# Shaping a nanobody interface against a DUF1697 protein

The target, a DUF1697 domain-containing protein from the Terrabacteria group: MLYIAFLRGMNVPGRSVKMEYLRSVFADMGFSSVRSYIQSGNVFFESDEDDRAVLSDIISSRLRETLGYEVAVCLRTVPELEALVALDPFKGVTVTDDMRCCVVFATERIDPALELPMISPKKDMEIIRANPYEAFVVWYLINGKAPAAKGFQESVLGRDATTRYFHTVVKILDAAKKGAV

The starting nanobody: QVQLVESGGGSVQAGGSLRLSCAASGQTSFIYQMGWFRQAPGKEREGVAALRRRGTKTYYADSVKGRFTVSLDNAKNTVYLQMNSLKPEDTALYYCAATTMVLSLSLKAEDWQYWGQGTQVTVSA

Numbering is sequential along each chain, with no antibody scheme applied. All structures and outcomes here were computed, with binding changes reflecting how a structure predictor rated each interface.

The site comprised a helix end around target M29, a neighbouring acidic loop (D48 to D51), and a helical stretch from A53 to T66. The nanobody approached it with all three CDRs. Each mutant was built on the current lead, initially the starting design, and compared with it.

## CDR2 and the tip of CDR3

The first mutant carried R54M in CDR2, where the arginine had rested against target V54. Checked in silico, it looked like a wash and was set aside. The methionine touched target V54, D57 and I58, but the wider contact brought no clear gain.

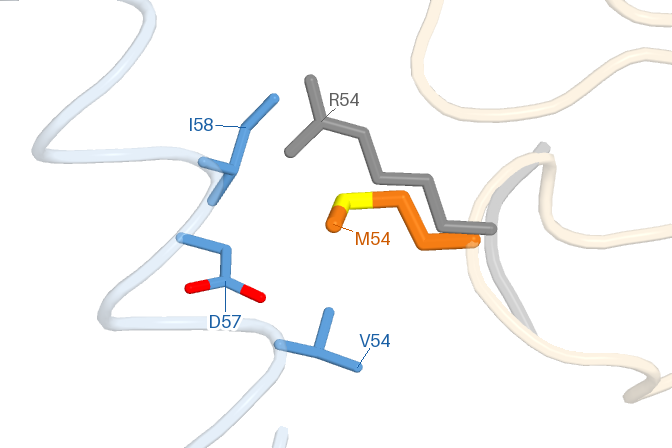
R54M beside target V54, D57 and I58, with the old binder overlaid on the new pose (old side chain gray, new orange, target blue). Here and below, any dashes link polar atoms that lie close in one sampled model; the description keeps to bonds found in a majority of the models.

In CDR3, M101N replaced a methionine that lay over target M29 and G30. With this swap, predicted binding went down, and the model could not place the binder reliably. A short, polar amide was probably a poor cover for that patch.

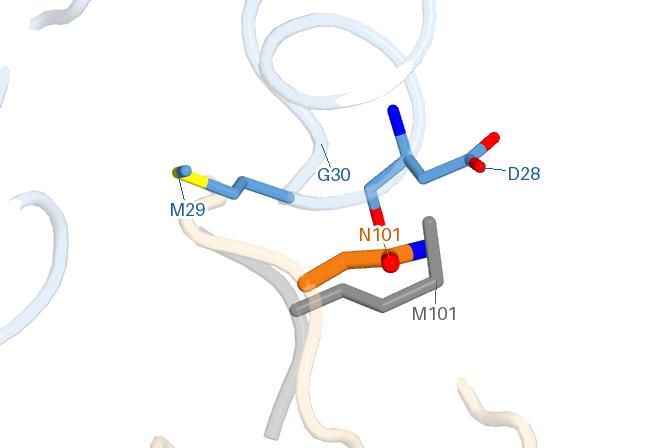
M101N near target D28, M29 and G30.

The next mutant combined R52L, R54Q and L103I. Binder R52 had formed salt bridges with target D48 and E49, while R54 touched target V54 and L103 touched G30. Were the binder to take on all three, the expected result would be a loss of binding. No dependable pose emerged. Removing a positive charge from beside the acidic loop was a plausible cause, though untested alone.

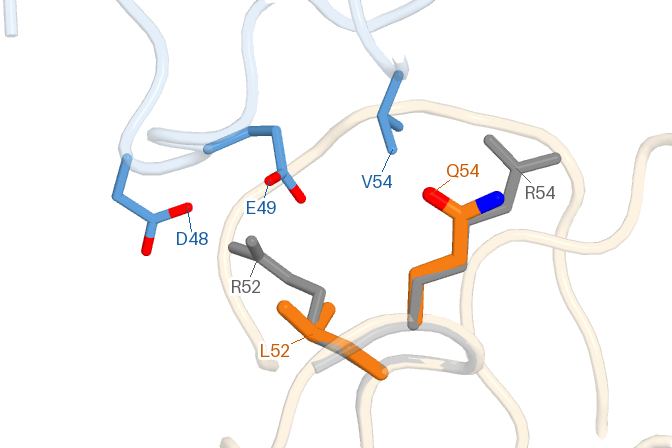
R52L and R54Q near target D48, E49 and V54, with the mutant laid onto the earlier pose.

T100D, M101Y and V102F changed three consecutive CDR3 residues. T100 had a backbone hydrogen bond to target R62, and M101 covered M29 and G30. V102 bonded backbone to backbone with target M29 and nestled against F31 and I58. In silico, this was a large downgrade, with no trustworthy pose. Two aromatic rings may have been too bulky here.

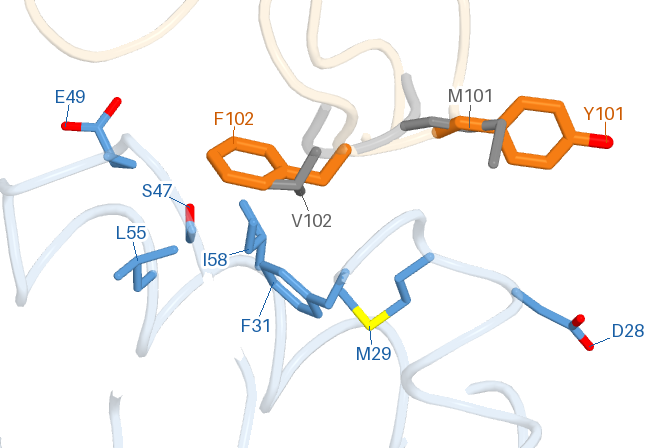
M101Y and V102F among target residues including M29, F31, L55 and I58.

T100D appeared again with M101R and L105Y, altering the contacts to target R62, M29 and G30, plus a leucine with no steady partner. Predicted binding stayed put, so the starting design remained the current lead. D100 added a salt bridge to target R62, R101 still covered M29 and G30, and Y105 grazed D48. Aspartate could evidently be accommodated, which cast suspicion on the previous mutant's aromatics.

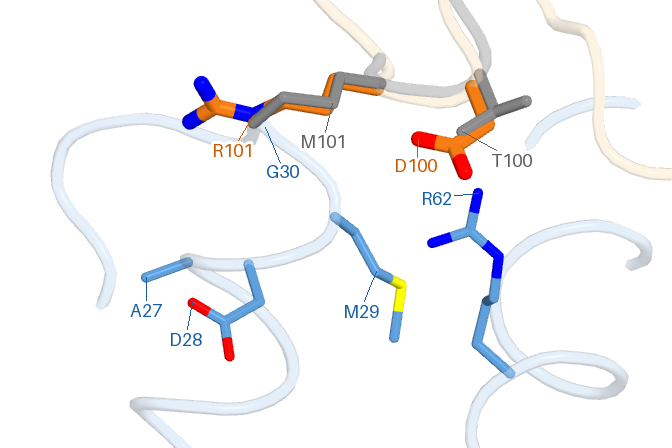
T100D and M101R near target M29, G30 and R62.

## CDR1 and its neighbouring loops

F30R, M101L and S104K came together. Binder F30 had leaned on target S61, M101 had covered M29 and G30, and S104 had only brushed D48. Were the binder to adopt them, the predicted result would be a large improvement, and this mutant became the current lead. R30 formed a salt bridge with target E65 and a backbone hydrogen bond to R62, despite lying near that residue's like charge. L101 touched target G30, and K104 lay against D48. Positive charges beside acidic residues probably helped, but no single swap could be credited.

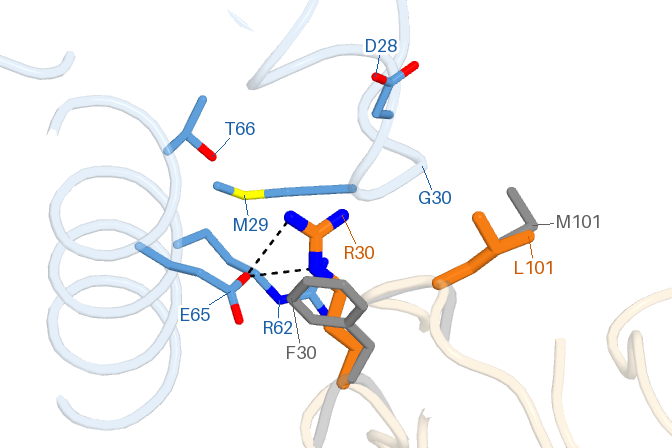
F30R and M101L near target M29, G30, R62 and E65, with the old binder overlaid on the new pose.

R54V was then paired with T56I. In the current lead, R54 had a salt bridge to target D57, a hydrogen bond to S61 and contact with I58, whereas T56 had no steady partner. The computed comparison looked like a wash, and neither swap was kept. The new valine touched only target V54, and I56 found no partner. The arginine's polar contacts seemed dispensable.

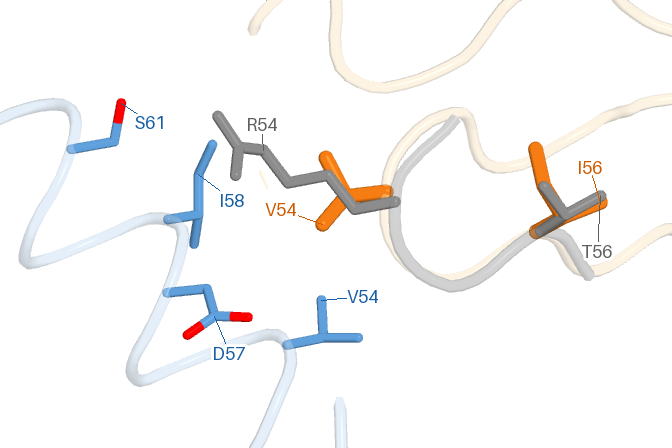
R54V and T56I near target V54, D57, I58 and S61.

L101V shortened the leucine lying on target G30. With this single swap, predicted binding fell sharply. The valine still touched target G30 and also reached M29, while binder R30 lost its backbone bond to target R62. These contacts hardly explained so large a drop, although branching close to the backbone may have strained the loop.

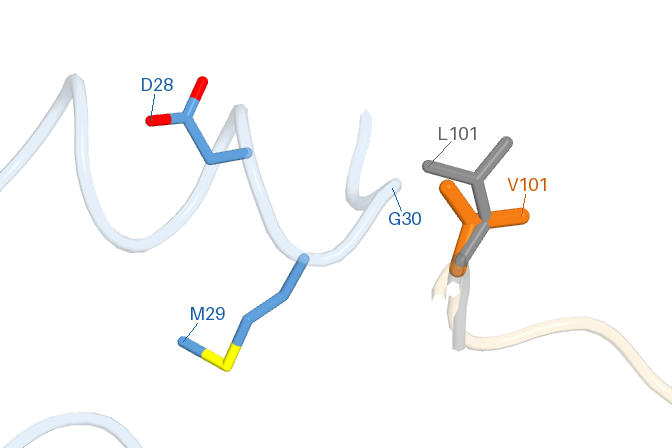
L101V near target D28, M29 and G30.

Another mutant carried S29H, R30K and V102Y. Binder S29 had skimmed target E65, R30 had engaged R62 and E65, and V102 had sat against M29, F31 and I58. Were all three made, a large loss of binding would be expected. The pose became uncertain. As with V102F, a ring may have overfilled the valine's niche, though neither aromatic was tested alone.

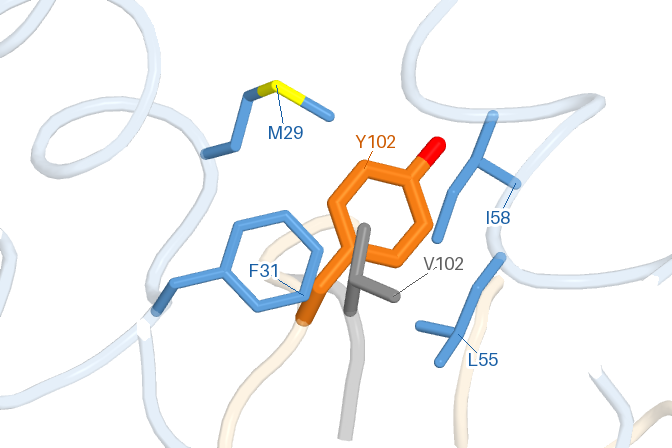
V102Y among target M29, F31, L55 and I58.

Y32H, V102D and L103I followed. Y32 had hydrogen-bonded to target E49 and touched V54, V102 had filled its hydrophobic niche, and L103 had grazed target G30 and E49. In silico, the mutant looked like a severe downgrade and had no reliable pose. Burying a carboxylate among nonpolar side chains is costly, making V102D the likeliest contributor.

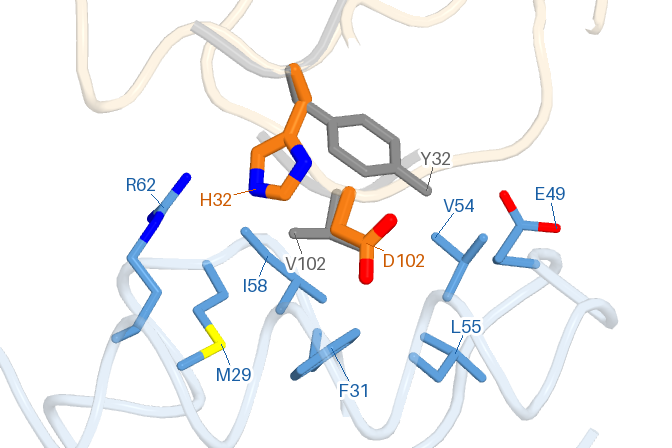
Y32H and V102D near target M29, F31, E49 and I58, with the mutant laid onto the earlier pose.

R30Y with R54V removed two arginines, one engaging target R62 and E65, the other D57, I58 and S61. With this pair, modelled binding went down. Y30 kept the backbone bond and touched target R62 and E65, but could not form the salt bridge. The valine again met target V54. Since R54V had seemed harmless earlier, the lost charge at position 30 was the likelier cause.

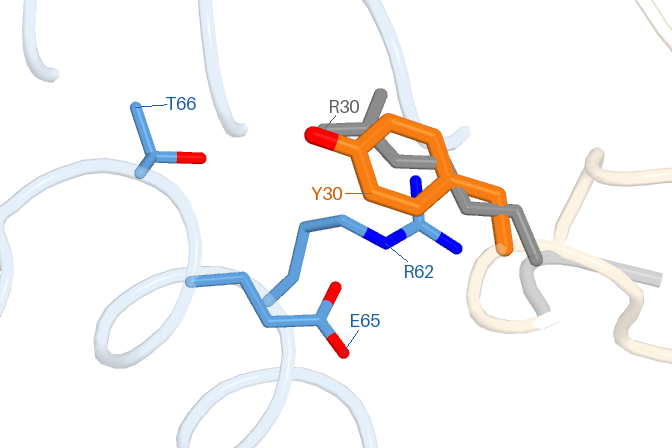
R30Y near target R62, E65 and T66.

R30L, R54S and L101F replaced the same arginines, along with the leucine over target G30. Were the binder to take these on, the prediction would be a steep loss. No pose was dependable enough to interpret, but losing the bridge to target E65 and crowding G30 were both possible reasons.

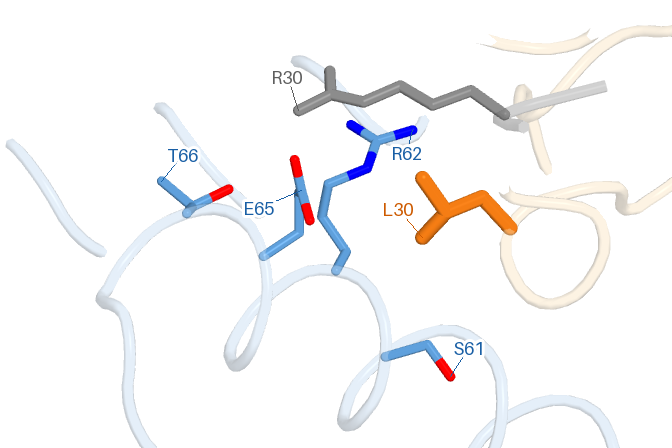
R30L near target S61, R62, E65 and T66.

## CDR2 along the target helix

G55R put a side chain where glycine had scarcely reached target V54. Checked in silico, it looked like an upgrade and joined the current lead. R55 formed a salt bridge with target D51 and lay against A53 and V54. Arginine probably suited this spot because its aliphatic stem could cover the helix while its charged tip reached an acid.

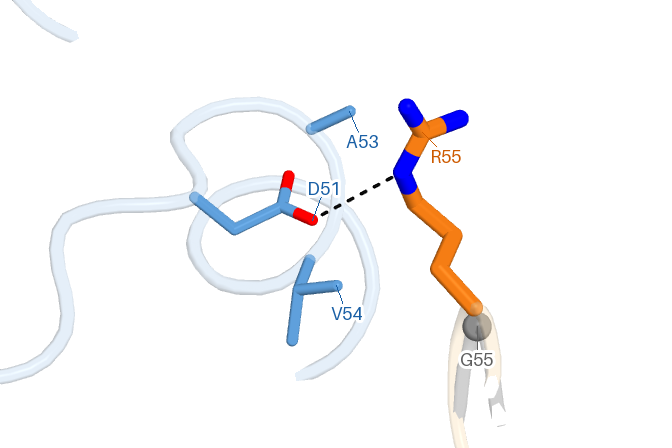
G55R near target D51, A53 and V54.

Q33A was next combined with R54V. Q33 had no steady target contact, while R54 had touched target V54 and I58 and paired with D57. With these swaps, predicted binding went up, and both were carried forward. A33 remained out of contact, and binder V54 met target V54. Binder R55 now paired with target D57, and S29 hydrogen-bonded to E65. Meanwhile, binder Y32, R52 and L101 lost links to target E49, D51 and G30, respectively. R55 may have made its neighbouring arginine redundant, but an indirect effect of Q33A was also possible.

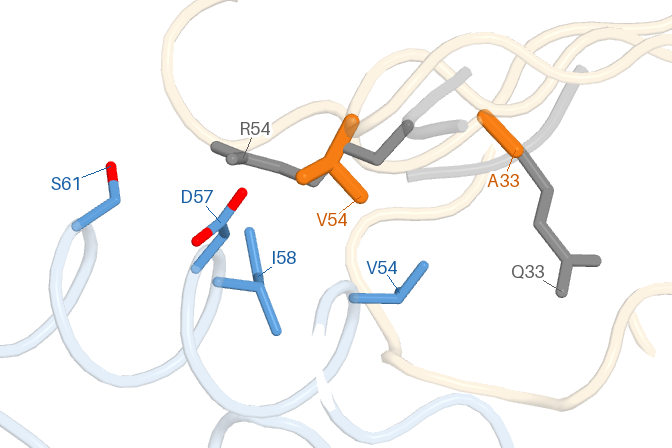
Q33A and R54V, shown with target V54, D57, I58 and S61.

## The flanks of CDR3

T100Y and K104W introduced two aromatics. T100 had supplied the backbone bond to target R62, and K104 had touched D48 and formed a salt bridge with D50. Were both adopted, the expected result would be much weaker binding. Y100 kept its backbone bond and W104 still touched target D48, but the salt bridge disappeared. Lost charge pairing or added bulk could have been responsible.

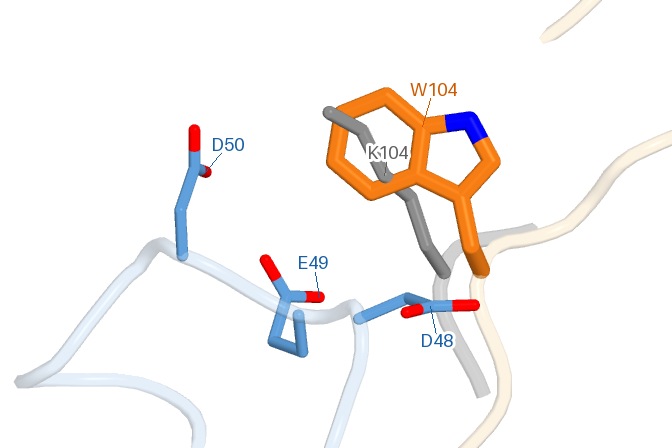
K104W near target D48, E49 and D50.

T56I returned with L103R. T56 still had no steady partner, and L103 only brushed target E49. In silico, the pair made no real difference and was not kept. I56 stayed out of contact and R103 merely grazed target D48 and E49, suggesting that a nearby positive charge was not enough without a salt bridge.

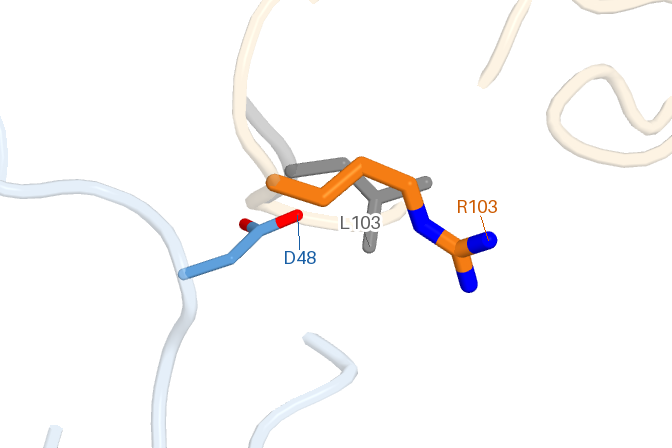
L103R near target D48.

## The whole interface

The best design carried F30R, Q33A, R54V, G55R, M101L and S104K. It had a confidently modelled interface and was predicted to bind far better than the start.

Its sequence: QVQLVESGGGSVQAGGSLRLSCAASGQTSRIYAMGWFRQAPGKEREGVAALRRVRTKTYYADSVKGRFTVSLDNAKNTVYLQMNSLKPEDTALYYCAATTLVLKLSLKAEDWQYWGQGTQVTVSA

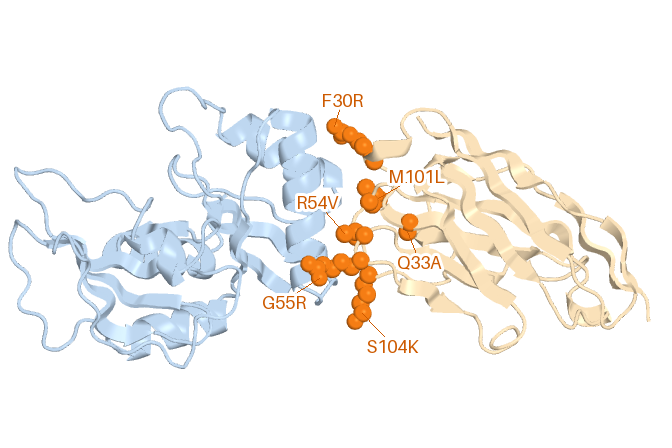
The final complex, with the target pale blue, the binder pale orange and side chains that differ from the start as orange spheres.

The predictions favored a compact hydrophobic centre. Binder V102 sat against target F31 and I58, while Y32, R52, V54 and R55 gathered around target V54. Backbone hydrogen bonds tied binder 102 to target M29, and binder 30 and 100 to target R62. Position 101 appeared to prefer a longer, non-aromatic side chain such as leucine or methionine.

Around that centre, the predictions favored positive side chains able to reach specific target acids: R30 for E65, R55 for D51 or D57, and K104 for D50. Position 54 accepted a small hydrophobe, and the swaps tried at 56, 103 and 105 offered no clear benefit. They argued against asparagine or valine at 101 and, less certainly because the swaps came in groups, against aromatics at 100 to 102, an acid at 102, and removing the positive charge at 30, 52 or 104.